How does a binder hold a surface where greasy side chains lie among charges of both signs? That was the problem posed by this site on the toxin RelE from Bacilli, where helices and a strand present leucines and valines alongside aspartates, glutamates and arginines. Covering nonpolar surface is generally favorable, but a charge taken out of water needs a partner.

The target sequence: MKKYNFDVYEKENGEAPFLEYLDSLDVKSRAKILRAITIVEDFGVHSPPGYIDHLDDGIYELRVKFSSNIFRCLYFHFSNNKYIITHGFTKKTQKTPSREITKSKEYRKDYLERKGDKDEK

The starting binder, a nanobody: EVQLVESGGGLVQAGGSLRLFCAASGFAVSDYGTSWLRQAPGKRREWVALIDMEGLLLYADSVKDRFTISRDNAKNTVSLQMNSLKPEDTAIYFCARTFFISLSSLTLRFQYWGQGTQVTVSS

Folding the sequences together gives this model.
């Protein structure tokens, strides 16, 4: 029984910021992030310490520490057990920059407006 | 420039075997997931198999135990060994560079595609 089902945000033009982020990383870092997504899907709020954190106003962070980097995937809860990853970034500092939280909120707004407004296929 | 080129297709009798190859350029096949998909006449393209960057193997139920996906890093190729072929396996087969996002929802994203190779299984 999975606790979370992750999906990926796409802009109106079809571009997916999270996939572009993954594409920018080396293979080992990419694999670690994808493995961490699987772990969080299995455990949700019961994920091991350090894997997830609430940042602000329903924006959450999935963290992966590897090779002296911290890879961060921001996401929000959409409905039921579905969670949407808005984008990722790499920072060595412990605190998530406010600009990244703001960006995630902007992507969330875009996602909800297009999902909530339409029957677009 | 990322490119994928399929080869190895052909005509084979039911019960026979074929091996397909996907030659990649512009990236290392070990750095990404690769999927095989197929499109039968008049049907939508369907996913067949995946090998991810860590060697995870996944198969569609319709081909499980008959098809084997594998990767050759030295030749930068991914291959699909197809055994016990059936007329229903007749299709154009494509390889695609793939992100495998979620096991629980089978969330796959296909980035780059080859042009495909025809497989025809006669009864």
């Amino acid at each position: 029984m999975k606790k979370y089902n992750f999906d990926v945000y796409e802009k109106e033009n079809g571009e997916a910021p999270f996939l572009e982020y993954l594409d920018s990383l080396d293979v080992k870092s990419r694999a670690k992030i994808l493995r961490a997504i699987t772990i969080v899907e299995d455990f949700g709020v019961h994920s091991p310490p350090g894997y997830i954190d609430h940042l602000d106003d329903g924006i959450y962070e999935l963290r992966v520490k590897f090779s002296s980097n911290i890879f961060r995937c921001l996401y929000f809860h959409f409905s039921n057990n579905k969670y949407i990853i808005t984008h990722g970034f790499t920072k060595k500092t412990q605190k998530t920059p406010s600009r990244e939280i703001t960006k995630s909120k902007e992507y969330r707004k875009d996602y909800l407006e297009r999902k909530g407004d339409k029957d677009e296929k | 420039e990322v490119q994928l080129v399929e080869s190895g297709g052909g005509l084979v009798q039911a019960g026979g075997s074929l091996r397909l190859f996907c030659a990649a350029s512009g990236f290392a096949v070990s750095d990404y997931g690769t999927s095989w998909l197929r499109q039968a006449p008049g049907k939508r393209r369907e996913w067949v198999a995946l090998i991810d960057m860590e060697g995870l193997l996944l198969y569609a139920d319709s081909v499980k135990d008959r098809f084997t996906i594998s990767r050759d890093n030295a030749k930068n190729t991914v291959s699909l060994q197809m055994n016990s072929l059936k007329p229903e396996d007749t299709a154009i087969y494509f390889c695609a560079r793939t992100f495998f996002i979620s096991l629980s929802s089978l969330t796959l994203r296909f980035q780059y595609w080859g042009q495909g190779t025809q497989v025809t299984v006669s009864s």

Structures and binding effects alike were computed with a model, and none was measured. Residues are numbered sequentially along each chain, not by an antibody scheme.

At the start, the binder's CDR1 and CDR2 lay against target helices, while CDR3 reached across both helices and strand. Each variant was compared with the baseline, the best design up to that point.

## Variant 1: S102L/L103I

Once S102L/L103I was made, the predicted interaction with the target was severely undermined. In CDR3, S102 had hydrogen-bonded to target E41, while L103 only grazed target T38 and E41. The variant could not be placed with confidence. Losing the serine hydroxyl was a plausible cause, though the two substitutions were not separated.

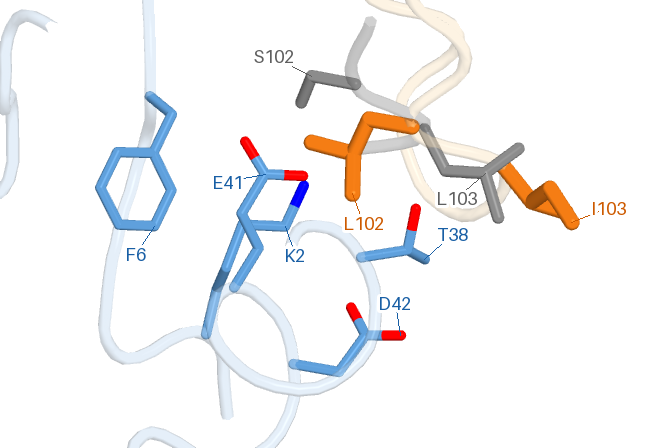
S102L/L103I is shown with old side chains in gray, new ones in orange, and target residues including T38, E41 and D42 in blue. Here and below, any dashes link polar atoms that lie close in one sampled model; the text follows the consensus of the predictions, so the two can differ.

## Variant 2: S30R

Under S30R, predicted binding was essentially unaffected. Neither serine nor arginine at this CDR1 position kept a steady contact with the target, so the added charge apparently found no partner. The baseline stayed.

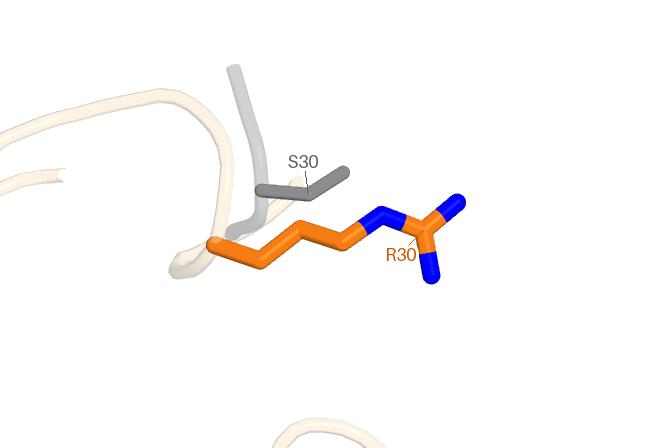
S30R is shown with no target residue near enough to draw.

## Variant 3: Y32N

Given Y32N, the binder was expected to bind worse. This CDR1 tyrosine had hydrogen-bonded to target D23 and rested against target D23 and R30. With asparagine, the binding geometry became uncertain. An amide can hydrogen-bond too, but it probably lacked the ring's reach and surface.

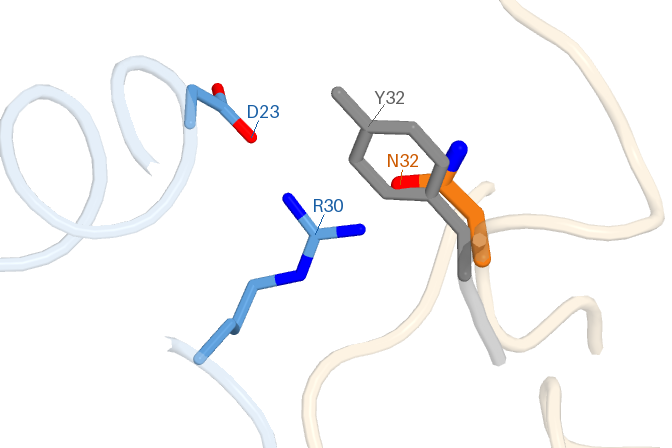
Y32N is shown beside target D23 and R30.

## Variant 4: R97Y

Once R97Y was made, the modelled interaction was greatly weakened. R97 in CDR3 had formed a salt bridge with target D23, and no reliable arrangement emerged with tyrosine. A neutral ring was presumably a poor replacement for a positive charge facing a carboxylate.

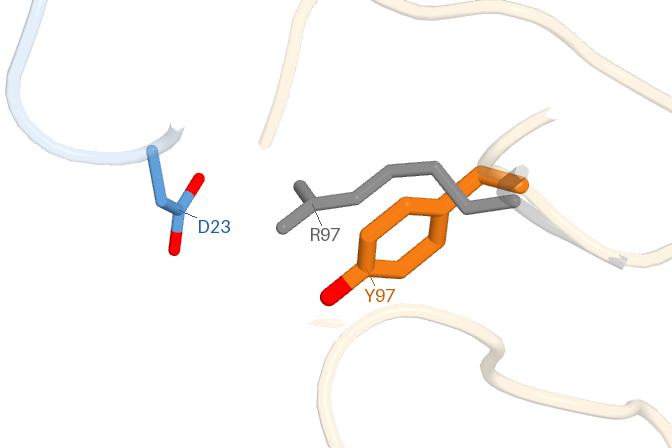
R97Y, laid onto the earlier design's pose, is shown with target D23.

## Variant 5: R109K

Under R109K, computed binding was about the same. Lysine kept this CDR3 position's salt bridges to target D7 and E10 and its contact with target L19, and also touched target V8. Elsewhere, binder Y32 gained a hydrogen bond to target R30 and lost its packing against target D23. Either positive side chain seemed to serve, and the baseline kept arginine.

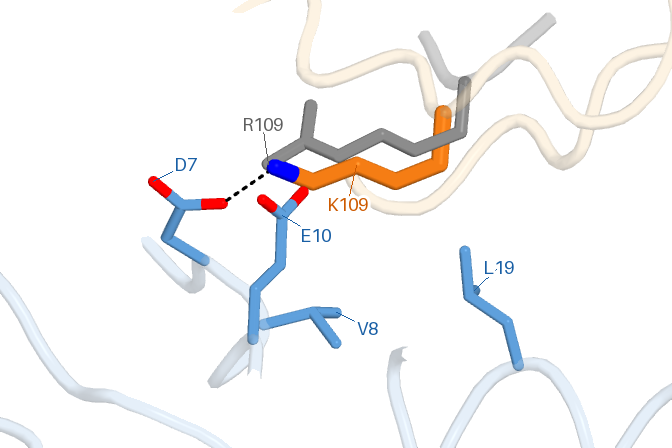
R109K is shown among target D7, V8, E10 and L19.

## Variant 6: S104R

Given S104R, the binder was predicted to bind better. The CDR3 serine had touched target K2 and hydrogen-bonded to target N5 and E41. Arginine instead lay against target E41 and D42, forming a salt bridge with the latter. A long, positive side chain plausibly suited this acidic pair, and the variant became the baseline.

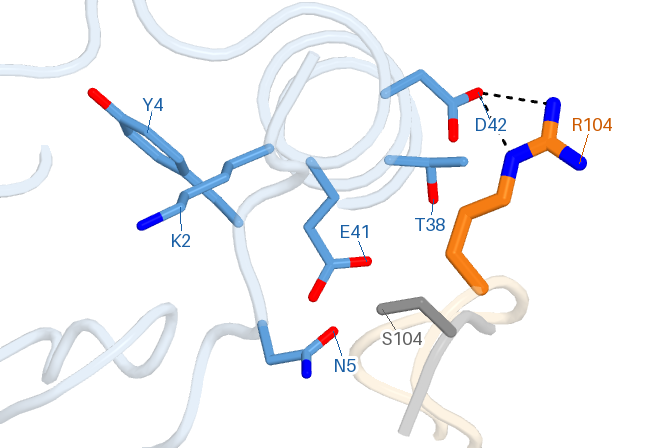
S104R is shown with target residues including K2, N5, E41 and D42.

## Variant 7: S102F

Once S102F was made, the predicted interaction was badly undermined. Phenylalanine could not supply serine's hydrogen bond to target E41, and the complex was no longer modelled with confidence. This time the position had changed alone, suggesting that it needed the hydroxyl, the small size, or both.

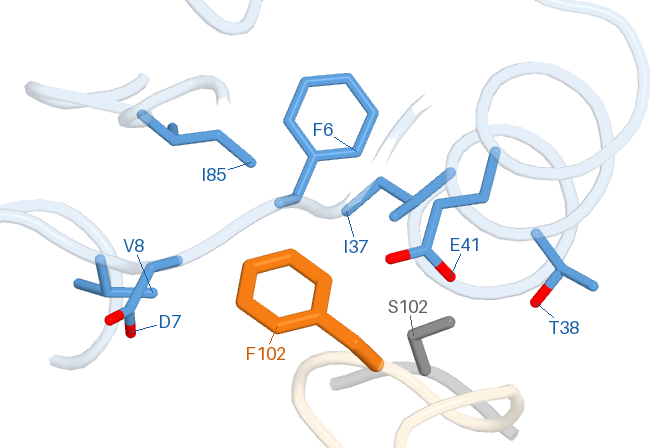
S102F is shown with target residues including F6, I37, T38 and E41.

## Variant 8: I101L

Under I101L, modelled binding was worse. Both isomers at this CDR3 position leaned on target V8, although binder Y32 lost its packing against target D23. The contacts did not clearly explain the decline, but moving the side chain's branch may have altered the fit.

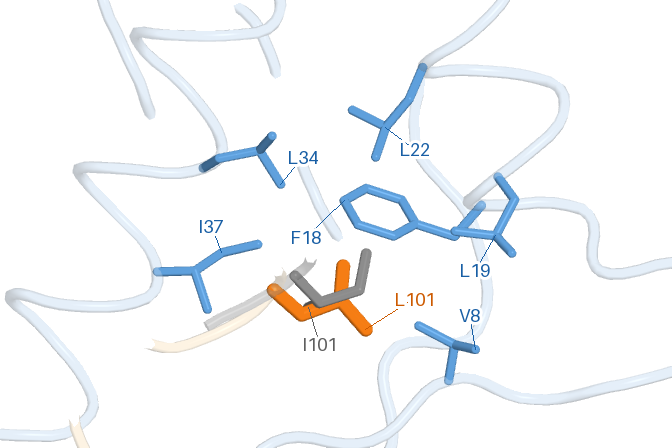
I101L is shown with target residues including V8, L19, L22 and L34.

## Variant 9: F99N

Given F99N, the binder was expected to bind far worse. F99 in CDR3 had nestled against target L19, L22, D23 and R30, whereas asparagine yielded no dependable placement. A small polar group probably could not cover the leucines as the ring had.

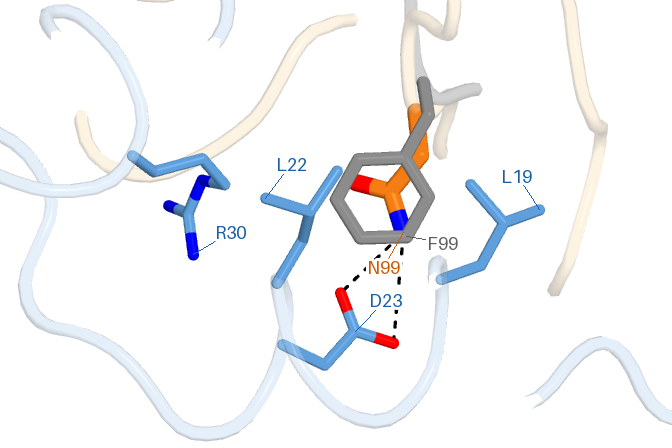
F99N is shown against target L19, L22, D23 and R30.

## Variant 10: S102D/S105R

Once S102D/S105R was made, the computed interaction was sharply weakened. In the baseline, both CDR3 serines hydrogen-bonded to target E41, while the variant's contacts could not be assigned confidently. Aspartate may have repelled that glutamate, and arginine may have crowded it, but neither effect was isolated.

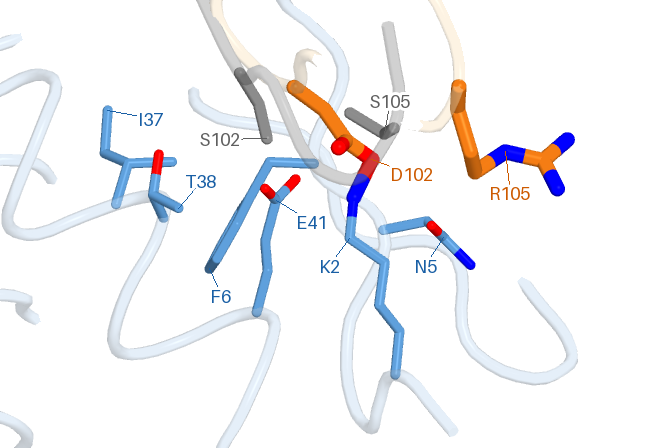
S102D/S105R is shown with target residues including K2, N5 and E41.

## Variant 11: I101V

Under I101V, predicted binding was far worse. Isoleucine had rested on target V8, and with valine, just one carbon smaller, the binder's position became uncertain. Taken with the leucine result, this suggested that both size and shape mattered here.

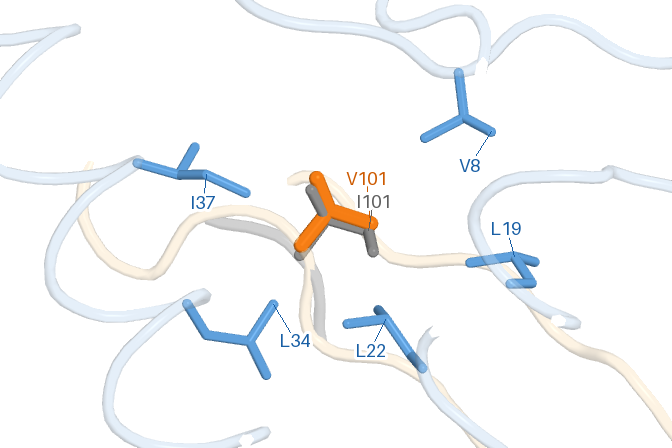
I101V is shown among target V8, L19, L22, L34 and I37.

## Variant 12: R104K

Given R104K, the binder was predicted to bind less well. Lysine kept the salt bridge to target D42 but lost arginine's packing against target E41 and D42. Charge alone seemed insufficient to match arginine, whose broad, flat tip offers more surface.

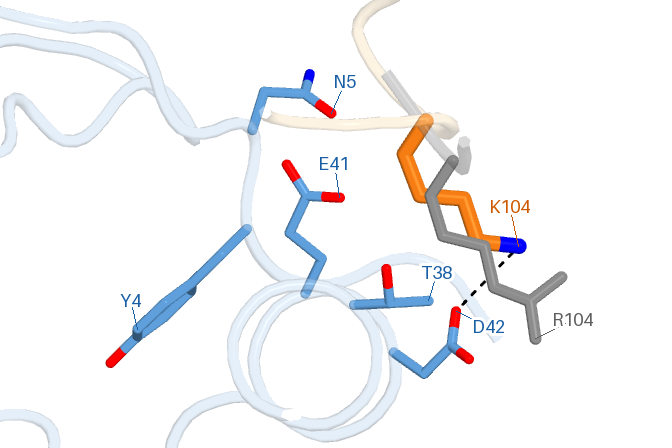
R104K is shown with target Y4, N5, T38, E41 and D42.

## Variant 13: I101L/T107R

Once I101L/T107R was made, the modelled interaction was severely undermined. In CDR3, I101 had touched target V8, and T107 had hydrogen-bonded to the backbone of target F6. No trustworthy complex emerged for the variant. Since I101L alone had cost less on the same baseline, T107R likely added to the damage, perhaps by removing that hydrogen bond.

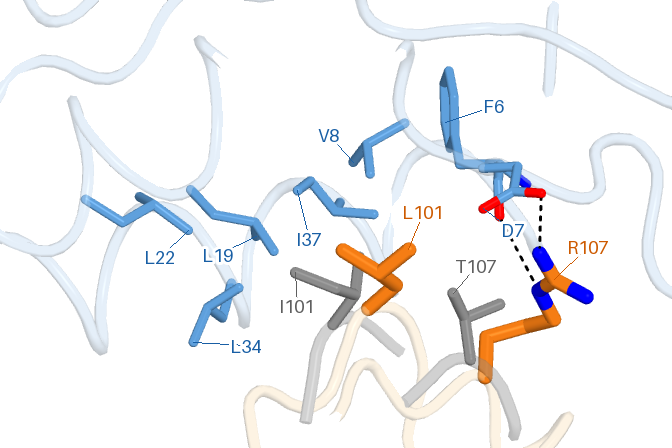
I101L/T107R is shown with target residues including F6, D7 and V8.

## Variant 14: F99Y/R104S

Under F99Y/R104S, predicted binding was better. Tyrosine kept the ring's contacts with target L19, L22 and R30, reached target L34, and replaced packing against target D23 with a hydrogen bond. The returning serine gave up arginine's contacts and hydrogen-bonded to target N5 and the backbone of target Y4. Meanwhile, binder Y32 let go of target D23, and binder M53 of target R30.

Because serine had earlier fared worse than arginine, tyrosine was a plausible source of the gain, offering a ring to the leucines and a hydroxyl to the aspartate. It was never tested alone, however, so the credit belonged to the pair. Both entered the baseline.

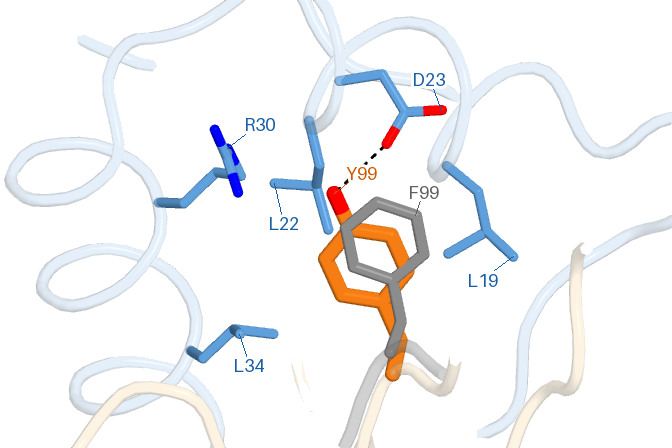
F99Y is shown against target L19, L22, D23, R30 and L34.

## Variant 15: T107M

Given T107M, the binder was expected to bind worse. In this baseline, threonine only brushed target F6 and D7, whereas methionine pressed against that aspartate. Placing a nonpolar side chain against a charged residue may have cost more than the contact returned.

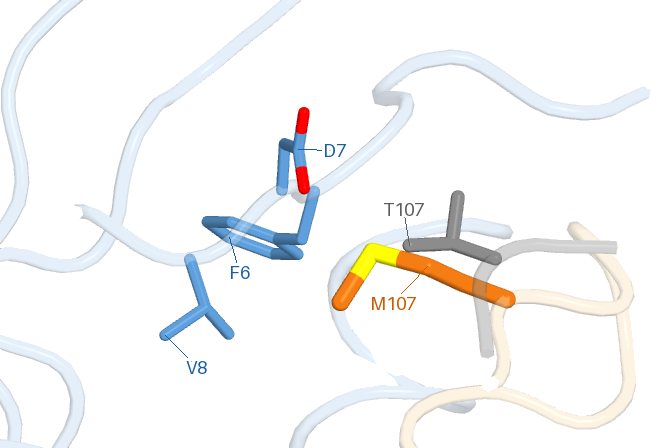
T107M is shown beside target F6, D7 and V8.

## Variant 16: F100L

Once F100L was made, the predicted interaction was greatly strengthened. Both side chains at this CDR3 position only skimmed target L34, but binder M53 in CDR2 now settled against that leucine. The smaller residue may have let the loops sit better, although the contacts hardly explained so large a gain. The substitution was kept.

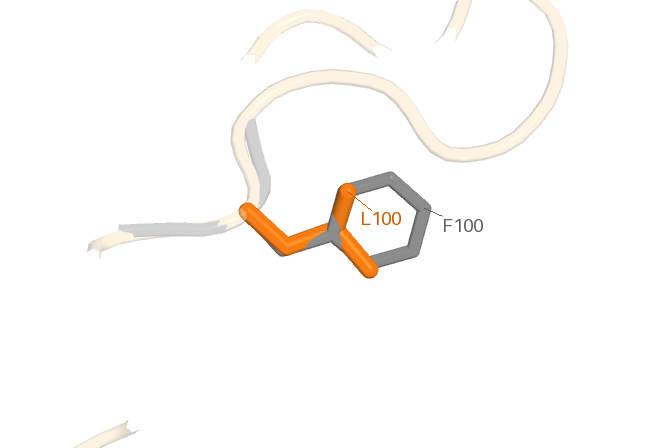
F100L is shown with no target residue close enough to draw.

## What the predictions favored

The best design carried F99Y/F100L, with binder position 104 back at serine, and was predicted to bind far better than the start, with a confidently modelled interface.

Its sequence: EVQLVESGGGLVQAGGSLRLFCAASGFAVSDYGTSWLRQAPGKRREWVALIDMEGLLLYADSVKDRFTISRDNAKNTVSLQMNSLKPEDTAIYFCARTYLISLSSLTLRFQYWGQGTQVTVSS

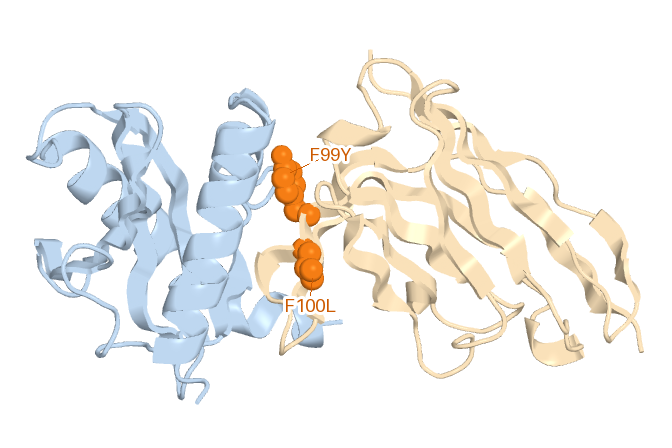
The whole final complex is shown with the target in pale blue, the binder in pale orange, and the side chains changed by F99Y/F100L as orange spheres.

The predictions favored an interface carried mainly by CDR3. Its nonpolar center was an aromatic ring at binder position 99, tyrosine in the best design, against the target's helical leucines, together with isoleucine at 101 against target F6 and V8. Between them, leucine was preferred to phenylalanine at 100.

Around that center, the target's acids had partners: binder R97 for target D23, binder S102 for target E41, and arginine or lysine at binder position 109 for target D7 and E10. At binder position 104, arginine outperformed serine and lysine in single substitutions, but it was untested alongside F99Y/F100L. From the other loops, binder D31, Y32 and M53 covered target V27, R30 and L34, while binder E54 paired with target R35.

In the binder, the predictions argued against exchanging the rings at 32 or 99 for asparagine, removing the charge at 97, reshaping I101 even slightly, putting bulk or an acid at 102, and placing long side chains at 107.